The binder covered a mostly helical patch of the ferric uptake regulation protein, a bacterial regulator of iron uptake. The patch offered a nonpolar floor of proline, tyrosine and alanine, bordered by charged side chains.

The target had this sequence: MNQDQLLQRAERLCEQRGIRFTPTRRQVFRLLAAHGNAISAYDLLAQLQQTEAHAKPPTVYRALDFLLEQGFAHKVESLNAFIFCCHFDHAHPMQLLICDRCGEVVELHDSAIDGAFSEQAHLHGFTITNKTIEAHGQCARCTPTVGSQHEG

The starting design was an 84-residue minibinder: MSGGTPAERRERRKREFREFRRELERFQERFNRRVERARRAGSPEAARLEREQAALDALYMYFMASLDNLDAARAEFDRRRRAN

Predicted complex (target, then binder):
């Protein structure tokens, strides 16, 4: 899915919710979607300043607050960075694999994972109001070949 | 029996951080206006004020990046202060 289609869907969703999707909010949305991996607020501000030269740190953080609140973005606290949520309009929970070595983020879309979590919540009488599933580790580039003995 | 539940204490700390963040942002807005006035006036101070503005922006970014660590540091500071 391309960024223009994602932006159009987000615009329609904001209209339905009765909230303003300001030019700055749209630009930060676009930058996140284009980046693909986790990006720091520092780097995001630098990119935003290329088109909004007067943007300051509160400018980018206010936009991030909005994107997080609307489910368009997720904060990865261990990396102190932000990722784009490409399934924001279907209320699907985020399922993430995060490389602690290089910061690569893989977004999963597995209904079996969601189903298992929902089943357990139901069995415990728990009402889920918000869910994000993160697994931290090493990506293939940061992990030695499977089955190899590095020193051997 | 004061002090609240763990959840109430967590929410109070979140509110305190939001309040501090707002105060920091108000200070930055005033400073940004001073920089803009100096720039418009062609003041020789403008370059120095822009460097100070950049330092203030970096401080804000550091604070926002350290939010969880700041909570831990404040809790330890408060514990030690009460022991005096």
């Amino acid at each position: 899915m391309n960024q223009d289609q994602l932006l159009q869907r987000a615009e329609r969703l904001c209209e339905q919710r009765g909230i303003r999707f300001t030019p700055t909010r749209r630009q930060v949305f676009r930058l996140l979607a284009a980046h693909g991996n986790a990006i720091s607020a520092y780097d995001l501000l630098a990119q935003l300043q290329q088109t909004e030269a007067h943007a300051k740190p509160p400018t980018v953080y206010r936009a991030l607050d909005f994107l997080l609140e609307q489910g368009f973005a997720h904060k990865v606290e261990s990396l102190n960075a932000f990722i784009f949520c490409c399934h924001f309009d279907h209320a699907h929970p985020m399922q993430l694999l995060i490389c602690d070595r290089c910061g690569e983020v893989v977004e999963l879309h597995d209904s079996a994972i969601d189903g298992a979590f929902s089943e357990q919540a139901h069995l415990h009488g728990f009402t889920i109001t918000n869910k994000t599933i993160e697994a931290h580790g090493q990506c293939a580039r940061c992990t030695p070949t499977v089955g190899s003995q590095h020193e051997g | 029996m004061s002090g609240g539940t763990p959840a109430e204490r967590r929410e109070r700390r979140k509110r305190e951080f939001r309040e501090f963040r707002r105060e920091l942002e108000r200070f930055q807005e005033r400073f940004n206006r001073r920089v803009e006035r100096a720039r418009r006036a062609g003041s020789p101070e403008a370059a120095r004020l822009e460097r100070e503005q950049a330092a203030l922006d970096a401080l804000y970014m550091y604070f926002m990046a350290s939010l969880d660590n700041l909570d831990a540091a404040r809790a330890e500071f408060d514990r030690r202060r009460r022991a005096n």

From the binder's second helix, Y60, M61 and M64 lay over the floor formed by target A41, Y42, P57, P58 and Y61. At the border, R21, E25 and E29 of the first helix paired with target D65 and R62, and D57 of the second paired with target K56. All structures and outcomes were computed, with a model judging each interface, and none was measured. Each mutant was made from and compared with the working design, the highest-ranked sequence up to that point.

R21Q/E25W altered two charges on the binder's first helix. R21 had formed a salt bridge with target D65, while E25 had bridged to target R62 and rested against P58. The mutant ranked far lower, and the model could not place it reliably. Neither glutamine nor tryptophan carries a charge, so the loss of both ion pairs was a likely cause, though their shares could not be separated.

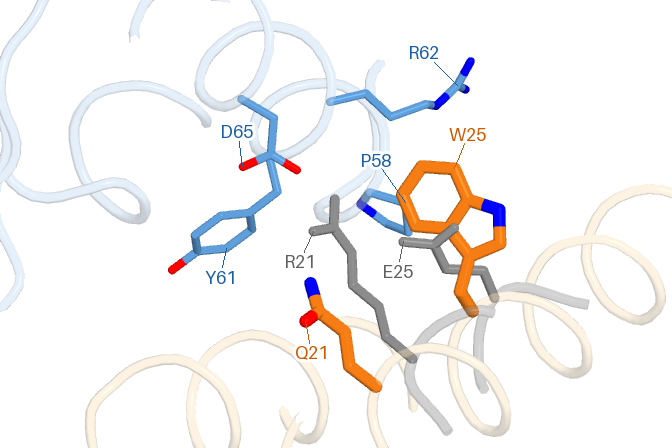
R21Q/E25W near target P58, Y61, R62 and D65, with old side chains in gray, new ones in orange and target residues in blue. These views use one predicted model apiece and draw its polar contacts as dashes; the discussion ignores those that don't recur across predictions.

Q53S shortened a second-helix glutamine that had only grazed target K56. The ranking was essentially unchanged, and the mutation was not kept. The serine did form a hydrogen bond with K56, but such a bond at an exposed edge competes with water, which may explain why it added nothing.

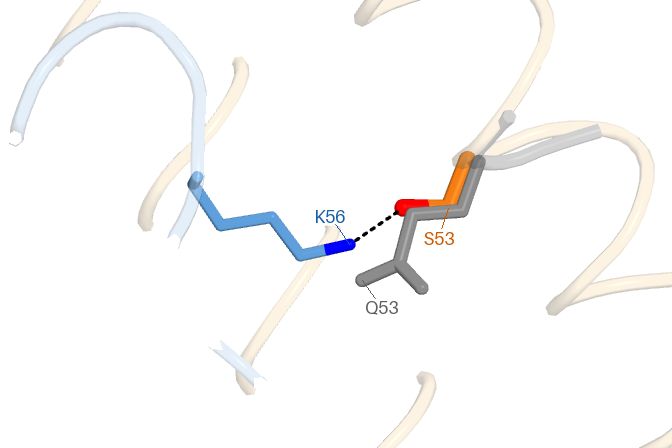
Q53S beside target K56.

In E25R/Y60F, the binder's partner for target R62 became an arginine, and the tyrosine lying on target P57, P58 and Y61 lost its hydroxyl. This pair ranked much lower, with no dependable binding geometry. A positive charge facing R62 was the more obvious suspect, but a role for the missing hydroxyl could not be excluded.

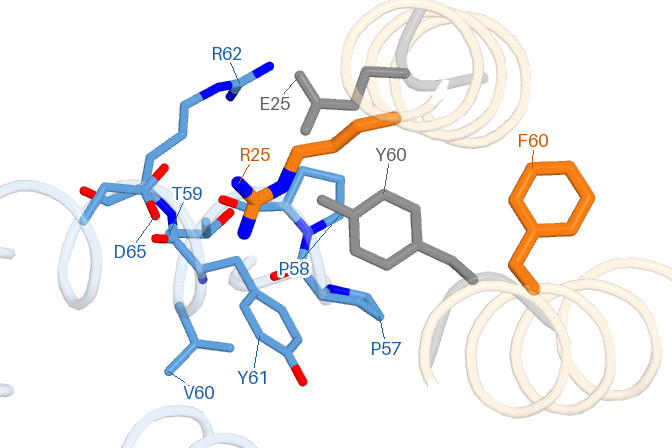
E25R/Y60F overlaid on the earlier design's pose, near target P57, P58, Y61 and R62.

N32D/D57N added a charge at binder N32, which had brushed target K56, and removed one at D57, which had paired with that lysine and touched P57. The mutant ranked level with the working design and was set aside. D32 remained a marginal neighbor of K56, and N57 kept the P57 contact without the salt bridge. That ion pair therefore appeared dispensable, unless the two changes had offset each other.

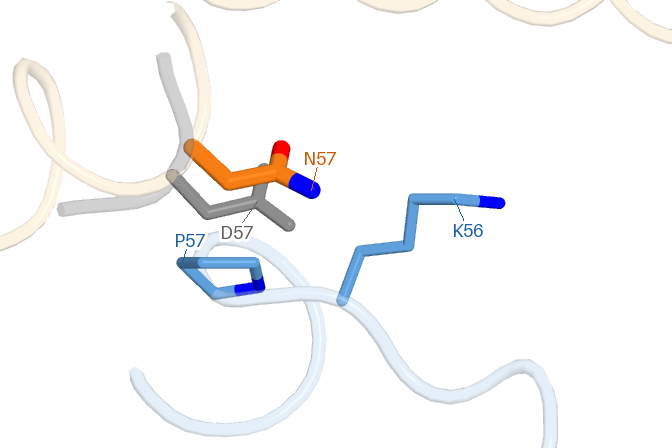
D57N beside target K56 and P57.

S2P changed a residue in the binder's N-terminal loop that had no lasting contact with the target. It ranked higher and became the working design. The proline made no steady contact either, so the contacts did not explain the gain. Proline restricts the backbone, but any benefit from a stiffer terminus remained conjecture.

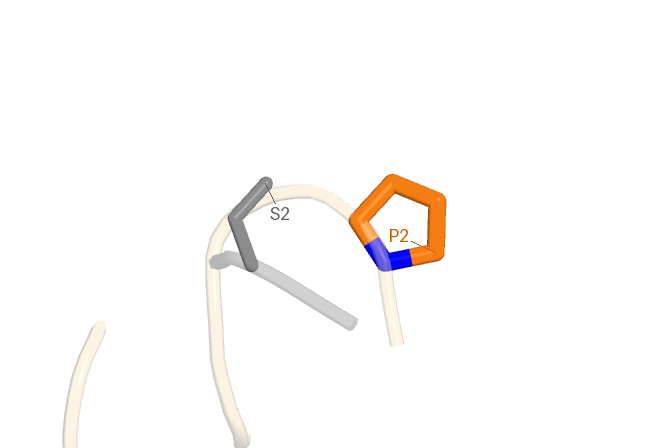
S2P in superimposed binders, with no target residue near enough to be drawn.

E25K/Y60F returned to the binder glutamate that bridged to target R62 and the tyrosine that covered P57, P58 and Y61. The ranking fell steeply, and no trustworthy complex emerged. Lysine, like arginine, would be expected to repel R62. Because Y60F accompanied both charge reversals, however, its own effect stayed unknown.

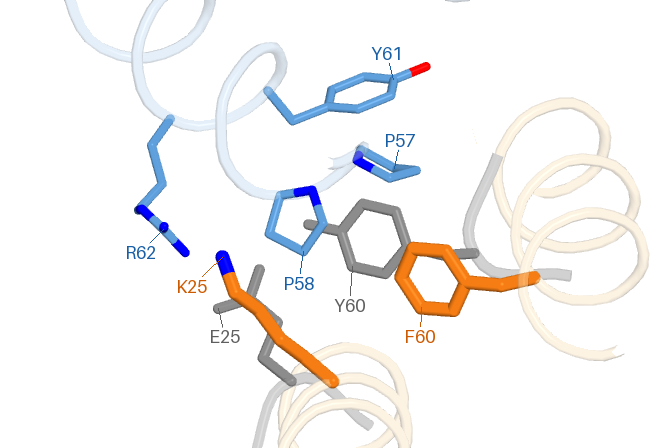
E25K/Y60F overlaid on the earlier design's pose, near target P57, P58, Y61 and R62.

R21K/M64I made two conservative substitutions, at the binder's partner for target D65 and at the methionine lying against target Y61. The mutant ranked far below the working design and could not be positioned with confidence. Lysine preserves the charge but lacks arginine's reach and forked hydrogen bonding, while isoleucine is branched and less adaptable than methionine. Either difference might have spoiled the fit.

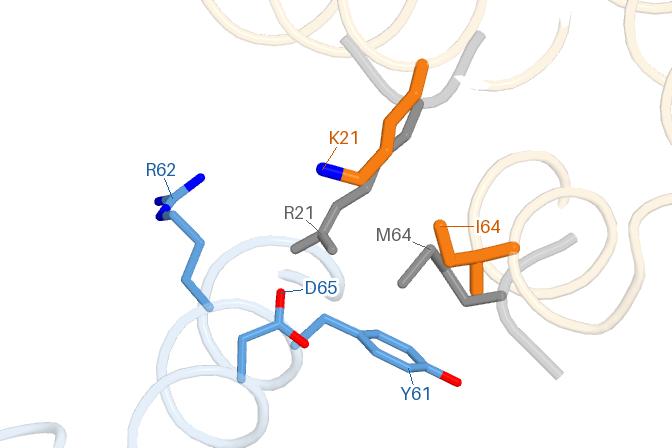
R21K/M64I near target Y61, R62 and D65.

Q53F put an aromatic ring on the binder where glutamine had made slight contact with target K56. It ranked lower. The ring lay against the lysine, and the salt bridge from binder D57 to K56 disappeared. Since N32D/D57N had shed that bridge without penalty, the awkwardness of a large nonpolar group at this polar edge may have mattered more.

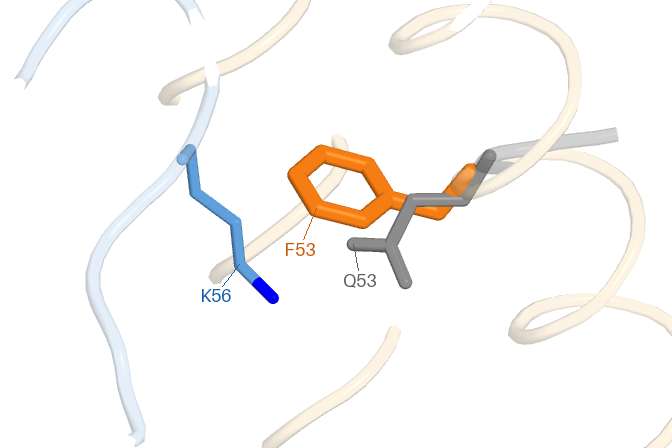
Q53F beside target K56.

With R21Y/M64Y, tyrosines replaced both the binder arginine paired with target D65 and the methionine touching target Y61. A much lower ranking followed, and the model found no convincing arrangement of the two chains. The ion pair was no longer possible, and two rigid rings may have been hard to accommodate where flexible chains had been.

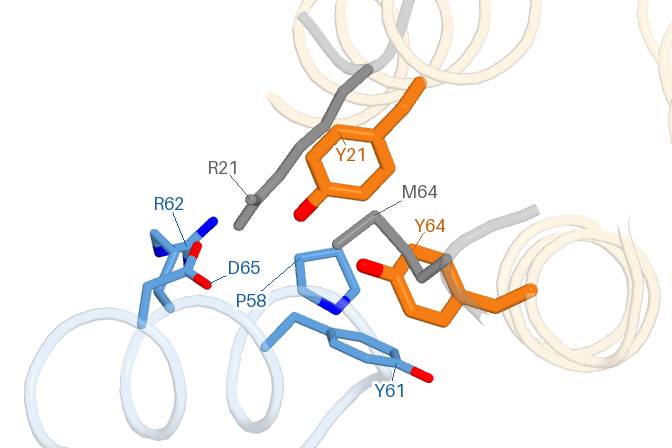
R21Y/M64Y near target P58, Y61, R62 and D65.

E25I/D57E made the binder's contact with target R62 and P58 nonpolar, and lengthened the aspartate that had met K56 and P57. This mutant ranked far lower, its placement uncertain. Isoleucine could in principle have covered P58 but could not pair with R62. That loss seemed the likelier cause, as position 57 had tolerated asparagine, although the longer glutamate was never tested alone.

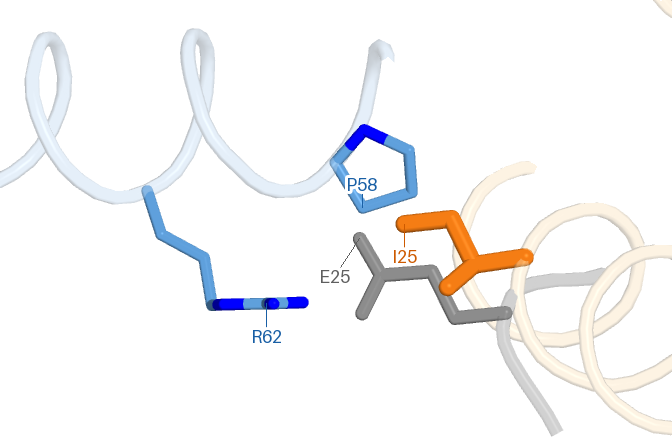
E25I overlaid on the earlier design's pose, near target P58 and R62.

R21Y changed only the binder arginine that bridged to target D65. It ranked far lower, again without a reliable pose. This mutation was thus sufficient for a drop like that of R21Y/M64Y, which left the effect of M64Y undetermined. The result suggested that a neutral ring could not stand in for arginine opposite the aspartate.

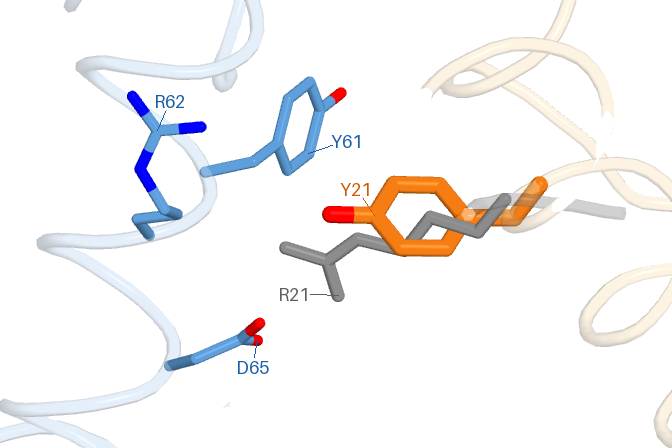
R21Y near target Y61, R62 and D65.

Q28H/Q53L replaced two peripheral binder glutamines, the first skimming target P58 and the second K56. The mutant ranked below the working design. H28 settled against K56 and P58, L53 also met K56, and the binder shifted, gaining a salt bridge from its D68 to target K75. The added contacts may have come at the expense of the original seating. As with Q53F, a nonpolar residue at 53 accompanied a decline, though here histidine could have contributed.

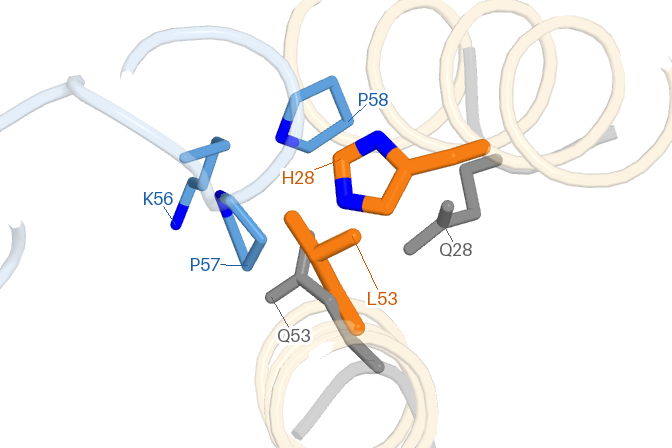
Q28H/Q53L near target K56, P57 and P58.

Y60G/M61S cut back two central binder residues. Y60 had covered target P57, P58 and Y61, and M61 had reached A41, Y42, P57 and Y61. The ranking dropped sharply, and no well-defined complex was predicted. Glycine and serine would leave much of the nonpolar floor uncovered, and glycine could also have weakened the helix.

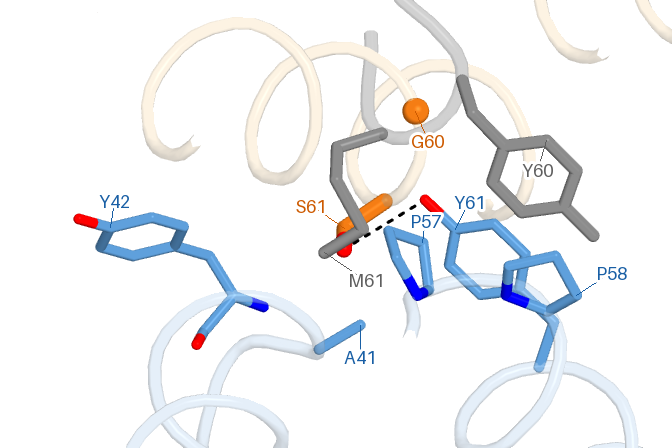
Y60G/M61S near target A41, Y42, P57, P58 and Y61.

R21H/Y60R exchanged the binder's partner for target D65 for histidine, and its tyrosine over P57, P58 and Y61 for arginine. The pair ranked much lower and gave no credible docking. Histidine is short and mostly uncharged, so it was probably a poor partner for D65. Arginine at 60 would also have brought charge onto a nonpolar patch flanked by target K56 and R62.

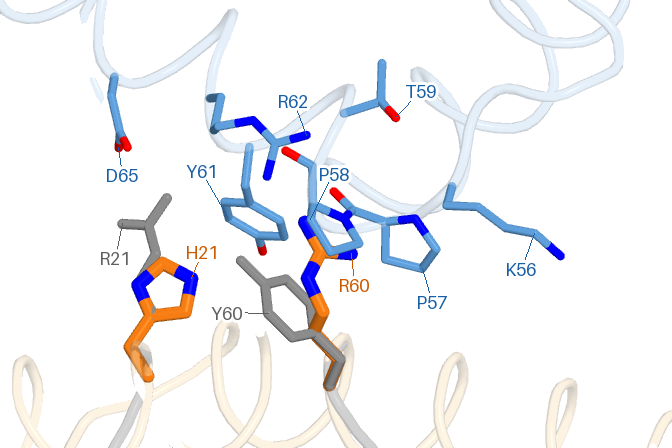
R21H/Y60R overlaid on the earlier design's pose, near target P57, P58, Y61, R62 and D65.

R21Q/D57N neutralized the binder's side of two salt bridges, those with target D65 and K56. It ranked well below the working design, by a large margin. Q21 had no persistent contact with the target, whereas N57 still lay against P57. Because D57N had been tolerated alongside N32D, the loss of the arginine was the more probable cause.

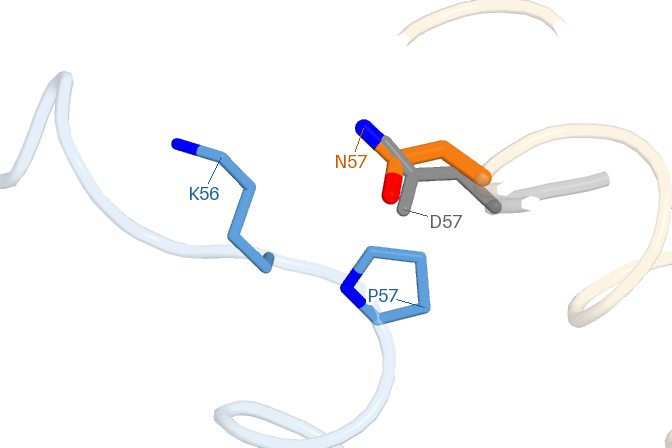
D57N beside target K56 and P57.

Q28M/M61F replaced the binder glutamine that had skimmed target P58 and the methionine that had contacted A41, Y42, P57 and Y61. The mutant ranked higher and, with S2P retained, became the working design. M28 now rested firmly against P58, and F61 kept the methionine's partners while also reaching target L45. Fuller coverage of the nonpolar floor was the likely reason, though neither mutation could be credited separately. The gain came despite the loss of the bridge from binder D57 to target K56.

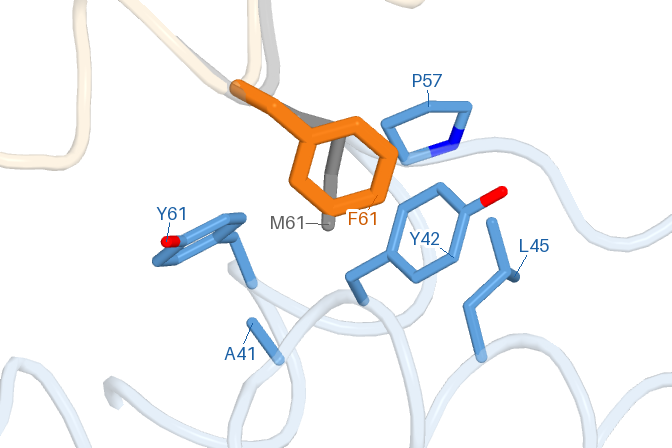
M61F among target A41, Y42, L45, P57 and Y61.

R21K/M28E substituted lysine for the binder arginine facing target D65, and glutamate for the methionine on target P58. The result was a far lower ranking. K21 still bridged to D65, but E28 scarcely touched P58. Binder E25 lost its bridge to R62, while D57 regained its bridge to K56. Poorer cover of the proline and a disturbed pairing with R62 could both have contributed, and a positive charge at 21 was evidently no guarantee of a good interface.

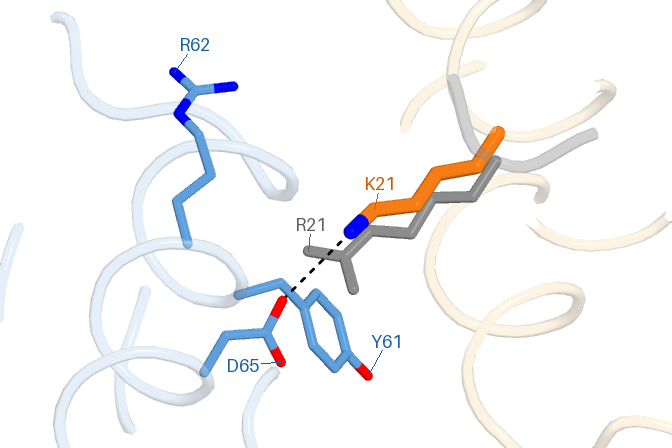
R21K near target Y61, R62 and D65.

M64W enlarged the binder side chain that lay against target Y61. The mutant ranked far lower. Tryptophan still contacted Y61 and gained no new partner, so the contacts alone did not account for the fall. The site may have needed a slim, flexible chain, an inference consistent with the mutants containing M64I and M64Y, although both also altered R21.

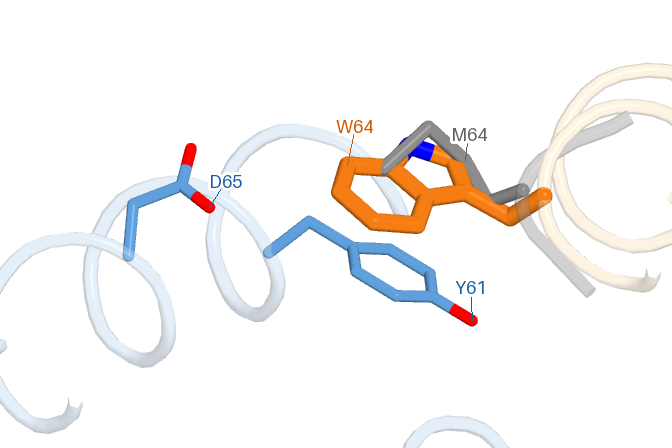
M64W near target Y61 and D65.

F61Y/A65E added a hydroxyl to the binder ring that touched target A41, Y42, L45, P57 and Y61, and put glutamate in place of an alanine by then in faint contact with target K75 and N80. The ranking hardly moved, and the mutations were not adopted. The new tyrosine lost L45 but kept the other partners, and E65 lay against N80 without forming a salt bridge to K75. The changes may each have been minor, or may have canceled.

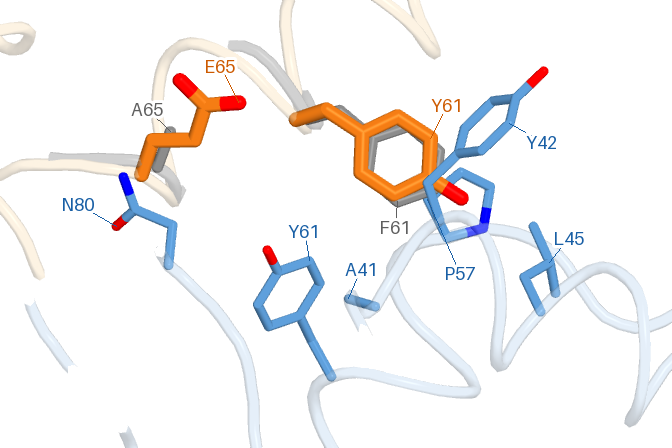
F61Y/A65E near target A41, Y42, L45, P57, Y61 and N80.

The best design overall carried S2P/Q28M/M61F. It ranked far higher than the starting design, and its interface was predicted with confidence.

Its sequence was: MPGGTPAERRERRKREFREFRRELERFMERFNRRVERARRAGSPEAARLEREQAALDALYFYFMASLDNLDAARAEFDRRRRAN

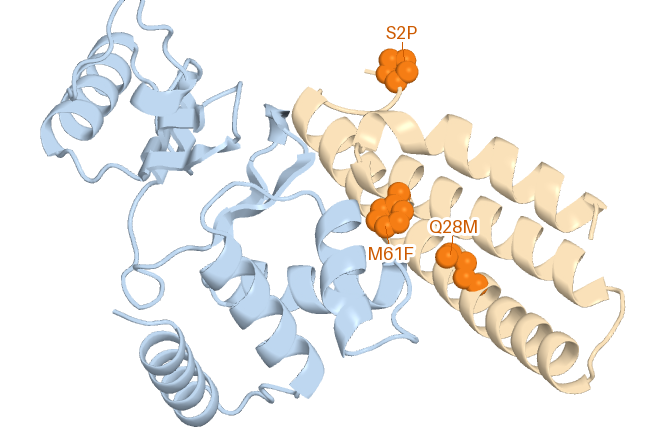
The final complex, with the target in pale blue, the binder in pale orange and the side chains that differ from the start as orange spheres.

For this target, the predictions favored a well-covered nonpolar floor with matched charges along one side. The best design placed tyrosine at binder position 60 over target P57, P58 and Y61, phenylalanine at 61 reaching A41, Y42 and L45, methionine at 28 against P58, and methionine at 64 against Y61. Beside these, arginine at 21 faced target D65, and glutamates at 25 and 29 faced target R62. The evidence from single mutations was clearest for positions 21 and 64. Positions 25, 28, 60 and 61 were changed only in pairs, and 29 was never varied.

The predictions disfavored replacing R21, even with lysine in the pairs tested, removing or reversing the charge at 25, stripping the large side chains from 60 and 61, and putting tryptophan at 64. The edge around target K56 offered little: a hydrogen bond brought no gain, its salt bridge appeared expendable, and mutants with large nonpolar residues at binder position 53 ranked lower, so a polar residue was the better choice there.